# Side-chain swaps in a nanobody against a bacterial RNA-binding protein

The target is a bacterial RNA-binding protein, or possibly one domain of it: MDKIKDIVNDVMGDWAVKREGAGPEAPSAWLKKVLTKKELAHIRFNYFKKGVLGVWVDSSSWLYAFNLKKPDLLEKLRKVAGGIQDIRFRIGVTK

The starting nanobody, numbered sequentially along its chain: QVQLVESGGGLVQAGGSLRLSCAASGSIPNILGMGWYRQAPGKQRELVAAIPSDGGTIYADSVKGRFTISRDNAKNTVYLQMNSLKPGDTAVYYCNLQSLYYNDVIAYWGQGTQVTVSS

The predicted pose of the binder on its target:
Amino acid sequence: MDKIKDIVNDVMGDWAVKREGAGPEAPSAWLKKVLTKKELAHIRFNYFKKGVLGVWVDSSSWLYAFNLKKPDLLEKLRKVAGGIQDIRFRIGVTK
Amino acid sequence: QVQLVESGGGLVQAGGSLRLSCAASGSIPNILGMGWYRQAPGKQRELVAAIPSDGGTIYADSVKGRFTISRDNAKNTVYLQMNSLKPGDTAVYYCNLQSLYYNDVIAYWGQGTQVTVSS
Repeated sequence: MDKIKDIVNDVMGDWAVKREGAGPEAPSAWLKKVLTKKELAHIRFNYFKKGVLGVWVDSSSWLYAFNLKKPDLLEKLRKVAGGIQDIRFRIGVTK
Repeated sequence: QVQLVESGGGLVQAGGSLRLSCAASGSIPNILGMGWYRQAPGKQRELVAAIPSDGGTIYADSVKGRFTISRDNAKNTVYLQMNSLKPGDTAVYYCNLQSLYYNDVIAYWGQGTQVTVSS
């Protein structure tokens, strides 16, 4: 029969690893998971309220591009963060 | 009022070609671009191709090299030339126009035109 302290140490080790990997993420980290480096250079996080992710975009060309892919983008975002219902892109300063 | 009218859909055999047209009528300020989406039964509507007003073209990976989007600026008309059609291209194709009104994007949609590709 294994010692009780050895069993507890194994469980605590596994639990500690899971806790470390499950830390909270800022909404800007969500965007990094689903956008390319080029896309990220043209946006800035604005707000996240009531399931709506607000994002500044620095040109009308990029605004159009992001709105074209919005359904696919929402699908990807919902896989990395719960509670996202919509994304609102607006022209604004990204720096 | 803005209206988008699609035409050119139909039944075609695999390997065949079709040309879709979409004419926009009405006064539409600050057009950001025009494009085509498609939706097969039971699937999410997906982008096929788009042509931003400031130039360039955008294609879904699944249609690159087979489809060509173009526009006639004088008529506010966009075209989709579809070559080497596959049964997987079967869908309702929707014209889309996006415009900027103040700081909001307004999307306009056509009624859709059916494209059916038989094997």

Nothing here was measured at the bench; all structures and effects on binding are computed predictions.

## 1. N96R

The binder's Asn96, in CDR3, makes no consistent contact with the target. With arginine there, the nanobody is predicted to bind far worse, and the starting design remains the current lead. The model cannot place the variant reliably, so there are no new contacts to read. Perhaps the long, charged side chain disturbs neighbors that do meet the target.

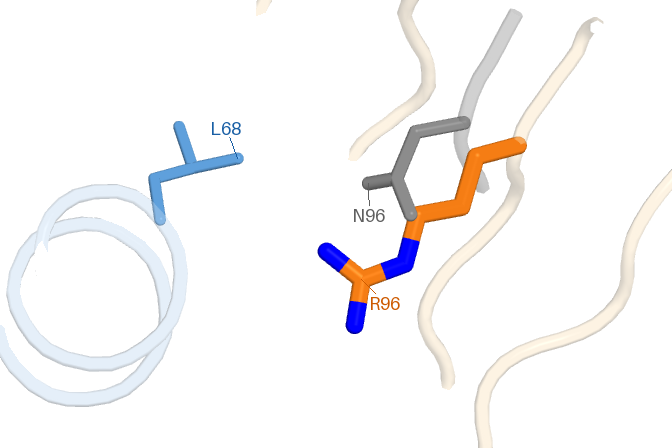
N96R near the target's Leu68, with the old side chain in gray, the new one in orange and target residues in blue. The close-ups each come from a single predicted structure, whose polar contacts are dashed; the text counts only contacts that most of the models share.

## 2. N103I

Asn103, in the binder's CDR3, rests against the target's Arg90 and hydrogen-bonds to the backbone of Ile91, both in a strand. Predicted binding is improved by isoleucine, and this variant becomes the current lead.

Ile103 lies against Arg90 and Ile91, with a backbone-to-backbone hydrogen bond to the latter. Nearby, the binder's Leu100 gains contact with Ile91, while its Asp104 settles against Arg90 and adds a salt bridge to Arg88. Isoleucine is hydrophobic and favors an extended backbone, which probably helps the loop lie along the strand.

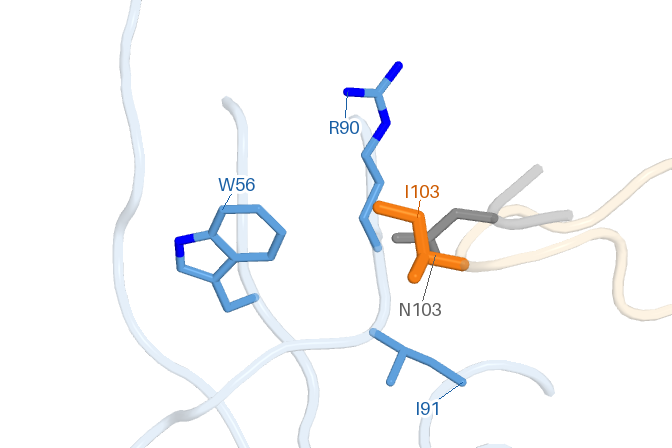
N103I with the target's Trp56, Arg90 and Ile91.

## 3. L32D

Leu32, in the binder's CDR1, leans on Tyr64 in a target helix. The aspartate variant is predicted to bind much more weakly and is dropped. No dependable complex emerges, but a plausible reason is that a short, charged group makes a poor replacement for leucine beside an aromatic ring.

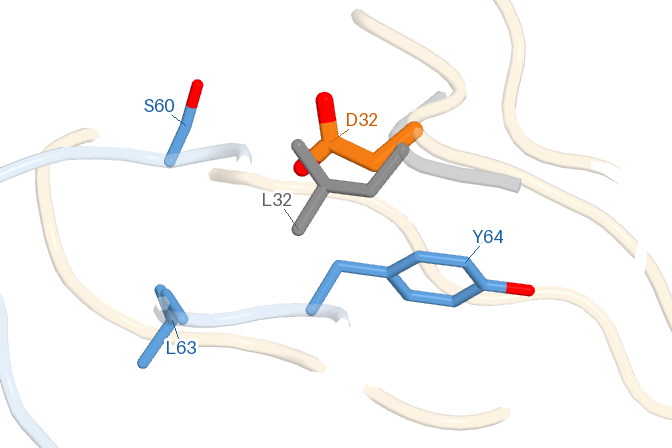
L32D laid onto the earlier design's pose, with the target's Ser60, Leu63 and Tyr64.

## 4. I58L

The binder's Ile58, in CDR2, only grazes the target's Leu68. Swapping in leucine leaves predicted binding essentially unchanged, so the lead keeps isoleucine. The new side chain is just as marginal a neighbor of Leu68. Moving a branch point seems to matter little when the contact is so light.

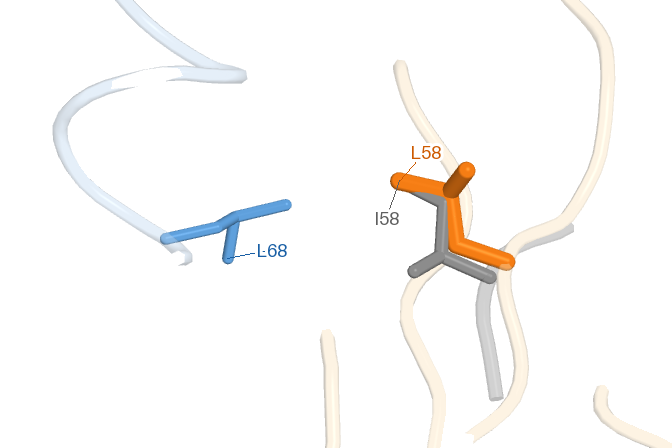
I58L beside the target's Leu68.

## 5. D104G

Asp104, in the binder's CDR3, lies against the target's Arg90 and forms salt bridges with it and Arg88. Glycine removes the side chain altogether. Predicted binding stays about the same, and the swap is not kept.

Gly104 merely brushes the target's Leu63, Phe89 and Arg90. The binder's Leu100 loses Ile91, while its Gln44 gains a hydrogen bond to the backbone of the target's Pro71. That gain may compensate, or the salt bridges may be worth little, as is common where water competes for the charges.

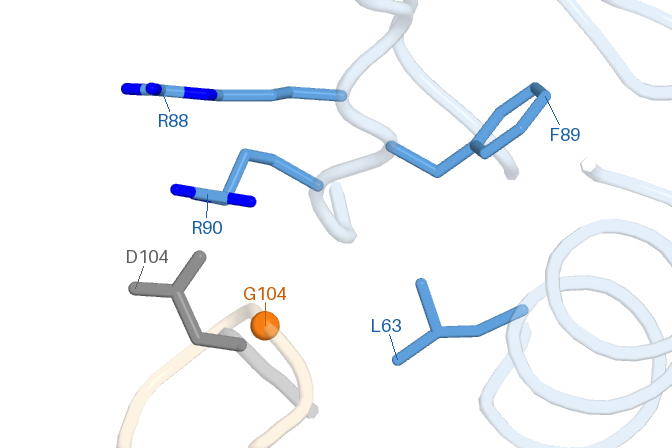
D104G with the target's Leu63, Arg88, Phe89 and Arg90.

## 6. D54S

In CDR2, the binder's Asp54 hydrogen-bonds to the target's Ser61. The serine variant is predicted to bind more tightly and takes over as the current lead, carrying N103I with it.

Ser54 hardly reaches Ser61, so added contact does not explain the gain. One possibility is that partly shielding aspartate's negative charge from water costs more than its hydrogen bond repays.

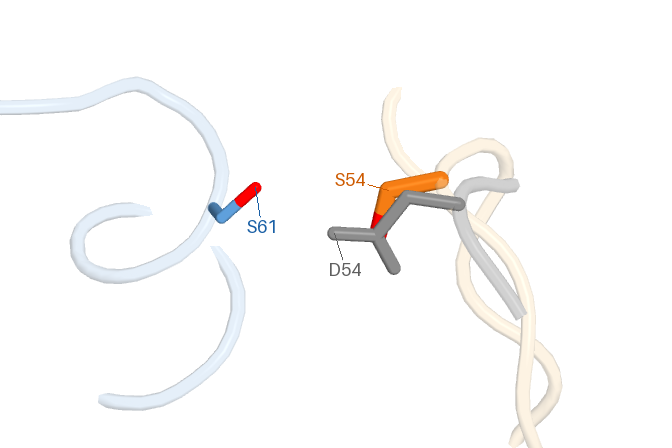
D54S beside the target's Ser61.

## 7. I103D

The binder's Ile103 contacts the target's Arg90 and Ile91 and pairs with the Ile91 backbone. Aspartate here is predicted to bind worse, so isoleucine stays.

Asp103 retains the backbone hydrogen bond and the contact with Arg90, and even forms a salt bridge to that arginine, but it no longer nestles against Ile91. Since asparagine also trails isoleucine, hydrophobic contact appears more valuable here than polar or charged pairing.

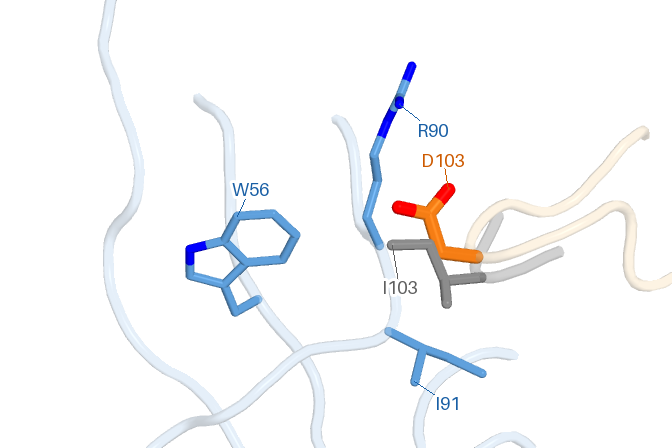
I103D with the target's Trp56, Arg90 and Ile91, the old binder laid onto the new pose.

## 8. L32R

This swap puts arginine in place of the binder's Leu32, which sits against the target's Tyr64. Predicted binding is sharply reduced, and the lead is retained. The model finds no trustworthy arrangement for the pair. Arginine can stack on aromatic rings, but charges of both signs have now fared badly here, suggesting that the site needs leucine's nonpolar character or its shape.

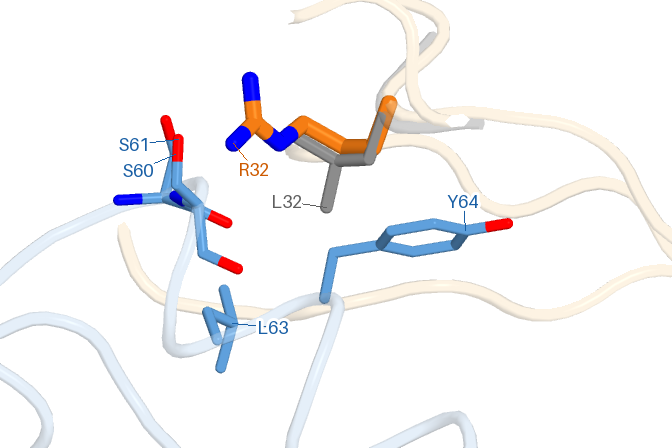
L32R laid onto the earlier design's pose, with the target's Ser60, Ser61, Leu63 and Tyr64.

## 9. S54Y

The binder's Ser54, in faint contact with the target's Ser61, becomes tyrosine. The variant is predicted to bind about as well as the current lead, which keeps serine. Tyr54 does rest against Ser61, so there is room for a ring, but covering a small polar residue probably offers little hydrophobic reward.

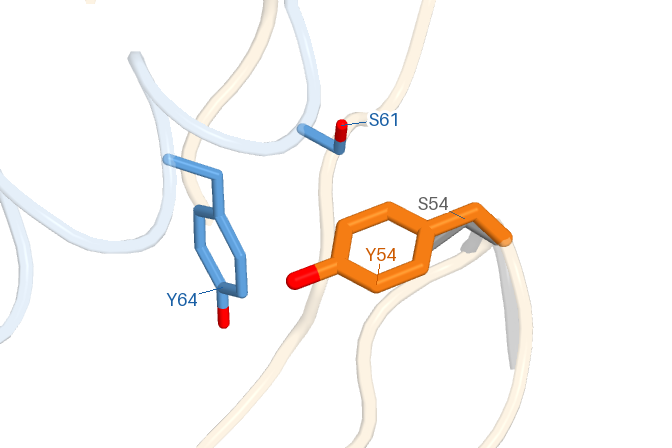
S54Y with the target's Ser61 and Tyr64.

## 10. G35I

Gly35, in the binder's CDR1, just skims the target's Tyr64. An isoleucine there is predicted to bind far more weakly and is set aside.

Ile35 presses on the target's Tyr64 and Leu68, and the binder's Ile58 closes in on Leu68, but its framework residue Tyr37 loses its packing against that leucine. The added bulk likely takes up space the target helix needs. New contacts can be a sign of crowding.

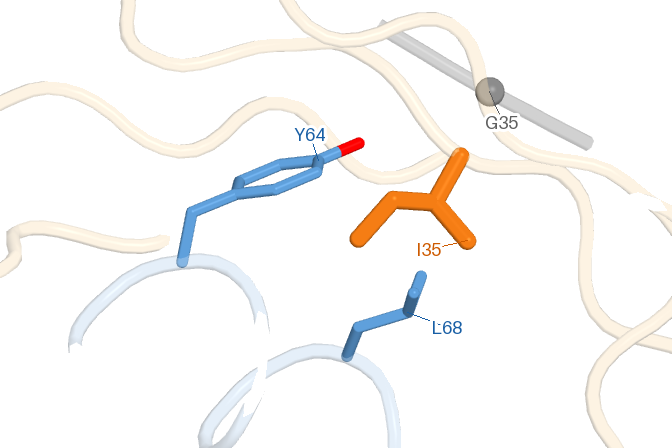
G35I with the target's Tyr64 and Leu68.

## 11. Q98K

The binder's Gln98, in CDR3, lies alongside the target's Tyr64. With lysine, predicted binding is greatly reduced, so the swap goes no further.

Lys98 reaches the target's Tyr64 and Asn67, while the binder's Tyr37 again ceases to pack against Leu68. Lysine finds no salt bridge here, and an unpaired charge in a largely nonpolar patch is a likely source of the penalty.

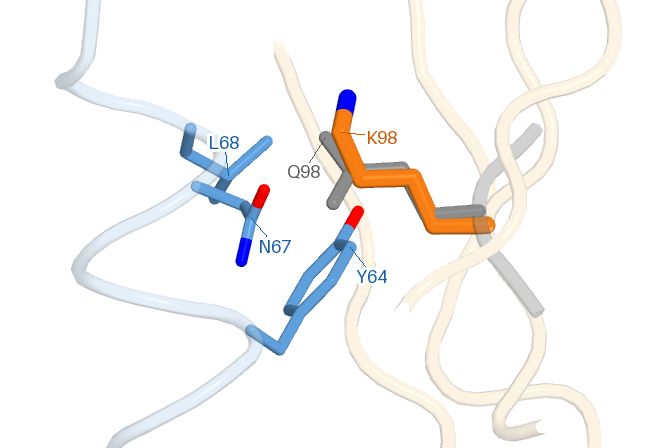
Q98K with the target's Tyr64, Asn67 and Leu68.

## 12. G35F

Phenylalanine replaces the binder's Gly35, a distant neighbor of the target's Tyr64. This variant is predicted to bind much worse, and the lead is unaltered. Its position on the target cannot be modelled with confidence. Together with the isoleucine result, this suggests that glycine serves by leaving room, which even a hydrophobic side chain spoils if it is bulky.

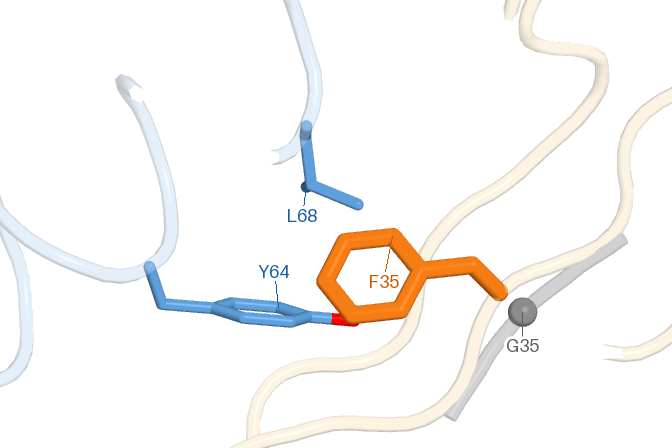
G35F laid onto the earlier design's pose, with the target's Tyr64 and Leu68.

## 13. L32F

The binder's Leu32, against the target's Tyr64, is exchanged for another hydrophobic residue, phenylalanine. Predicted binding is heavily reduced, and leucine stays.

Phe32 spreads over the target's Ser60, Leu63 and Tyr64, but the backbone of the binder's Met34 loses its hydrogen bond to Tyr64. The broader ring may shift how CDR1 sits on the helix. Being nonpolar is apparently not enough here; leucine's size and shape seem to matter too.

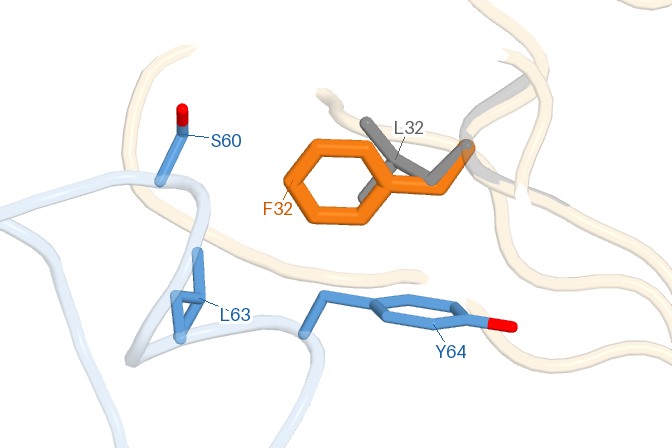
L32F with the target's Ser60, Leu63 and Tyr64, the old binder laid onto the new pose.

## 14. A50H

Ala50, in the binder's CDR2, sits against the target's Leu68. Histidine makes no appreciable difference to predicted binding and is not adopted.

His50 contacts Leu68 and Tyr64 and hydrogen-bonds to the tyrosine. The binder's Tyr37 gains contact with the target's Pro71, while the Met34 backbone bond to Tyr64 disappears. These changes may roughly cancel. They also suggest that losing the Met34 bond is not, by itself, the whole explanation for L32F.

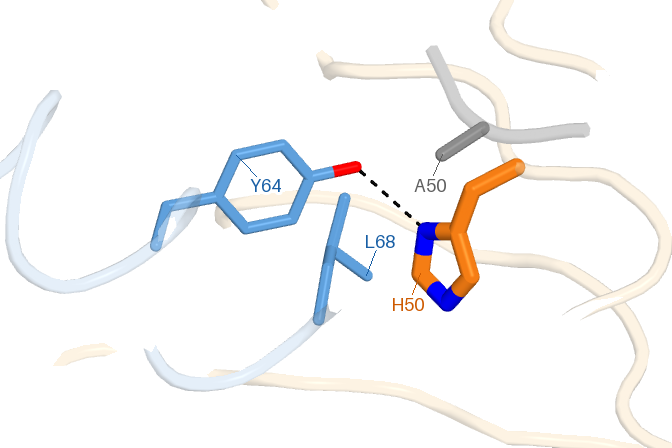
A50H with the target's Tyr64 and Leu68.

## 15. Q98F

Here phenylalanine replaces the binder's Gln98, beside the target's Tyr64. The nanobody is predicted to bind better, and the swap joins N103I and D54S in the current lead.

Phe98 extends across the target's Tyr64, Asn67 and Leu68. An uncharged ring can cover the aromatic and aliphatic surface of this helix without burying a polar tip, which would explain why it outperforms both glutamine and lysine.

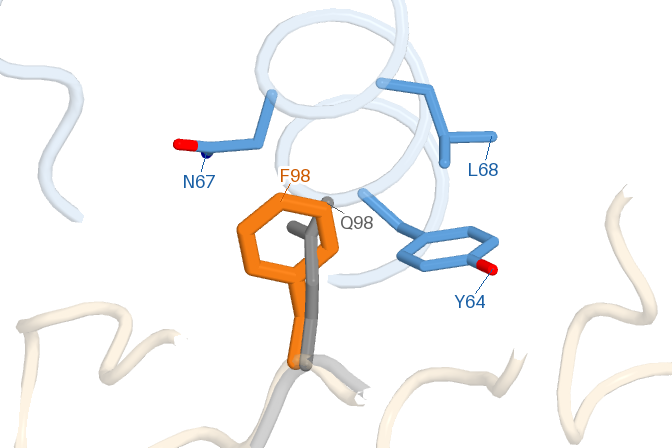
Q98F with the target's Tyr64, Asn67 and Leu68.

## 16. A50L

The binder's Ala50, touching the target's Leu68, is enlarged to leucine. Predicted binding is far poorer, so alanine remains. The model settles on no reliable complex, leaving the cause uncertain. Size alone is an unlikely answer, because histidine was tolerated. Leucine's branched shape may fit less well than a flat, hydrogen-bonding ring, or Phe98, absent from the histidine variant, may have narrowed the space.

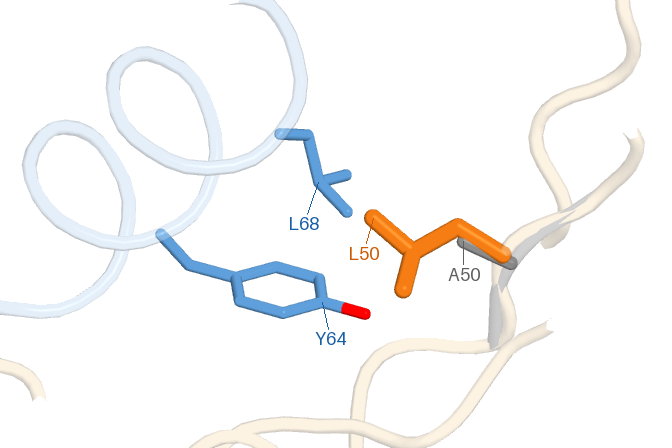
A50L laid onto the earlier design's pose, with the target's Tyr64 and Leu68.

## 17. S54N

Asparagine takes the place of the binder's Ser54, which scarcely meets the target's Ser61. Predicted binding is effectively level, and the lead keeps serine.

Asn54 restores a hydrogen bond to Ser61, to no evident benefit. Serine, tyrosine and asparagine perform alike while aspartate trails, supporting the inference that the negative charge was the liability.

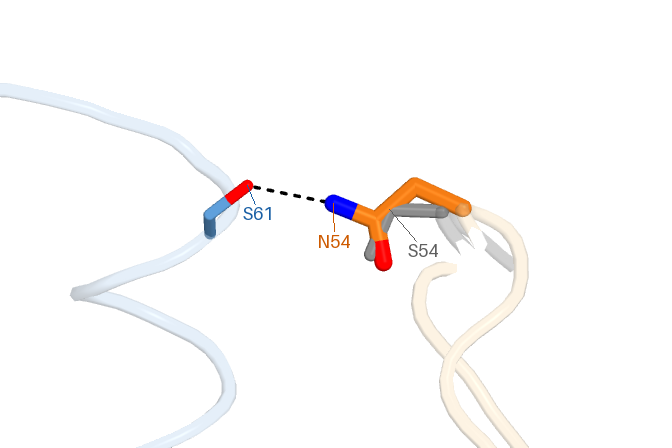
S54N beside the target's Ser61.

## What this target wants from a binder

The best design combines D54S + Q98F + N103I. It is predicted to bind far better than the starting nanobody, and its interface is modelled with confidence.

Its sequence is: QVQLVESGGGLVQAGGSLRLSCAASGSIPNILGMGWYRQAPGKQRELVAAIPSSGGTIYADSVKGRFTISRDNAKNTVYLQMNSLKPGDTAVYYCNLFSLYYIDVIAYWGQGTQVTVSS

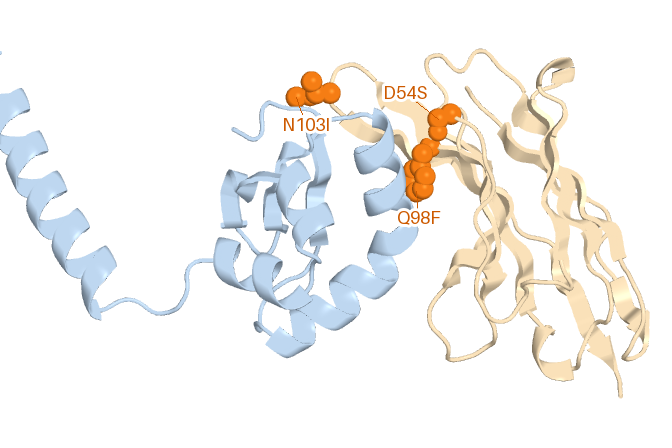
The whole final complex, with the target in pale blue, the binder in pale orange and side chains that differ from the start as orange spheres.

The predictions favor closely fitted, nonpolar cover for the target's Tyr64 and Leu68. The binder's Leu32 and Pro52 meet the tyrosine; Tyr37, Leu47 and Ala50 meet the leucine; and aromatic Phe98 spans both. Val105 covers the target's Leu63 and Asn67, while Tyr37 and Gln44 hydrogen-bond to the backbones of the target's Leu68 and Pro71, respectively.

At the target's strand, they favor hydrophobic isoleucine at binder position 103, lying against Arg90 and Ile91 and pairing with the backbone, with Leu100 alongside. The binder's Asp104 bridges to Arg88 and Arg90, though glycine is predicted to serve about as well.

Elsewhere on the binder, the predictions favor leucine at 32, glycine at 35, alanine at 50 (histidine was comparable before Phe98 arrived) and an uncharged residue at 54. They argue against charge or phenylalanine at 32, bulk at 35, leucine at 50, aspartate at 54 or 103, arginine at 96 and lysine at 98. An extra contact, hydrogen bond or salt bridge does not ensure better predicted binding if the side chain suits its surroundings poorly.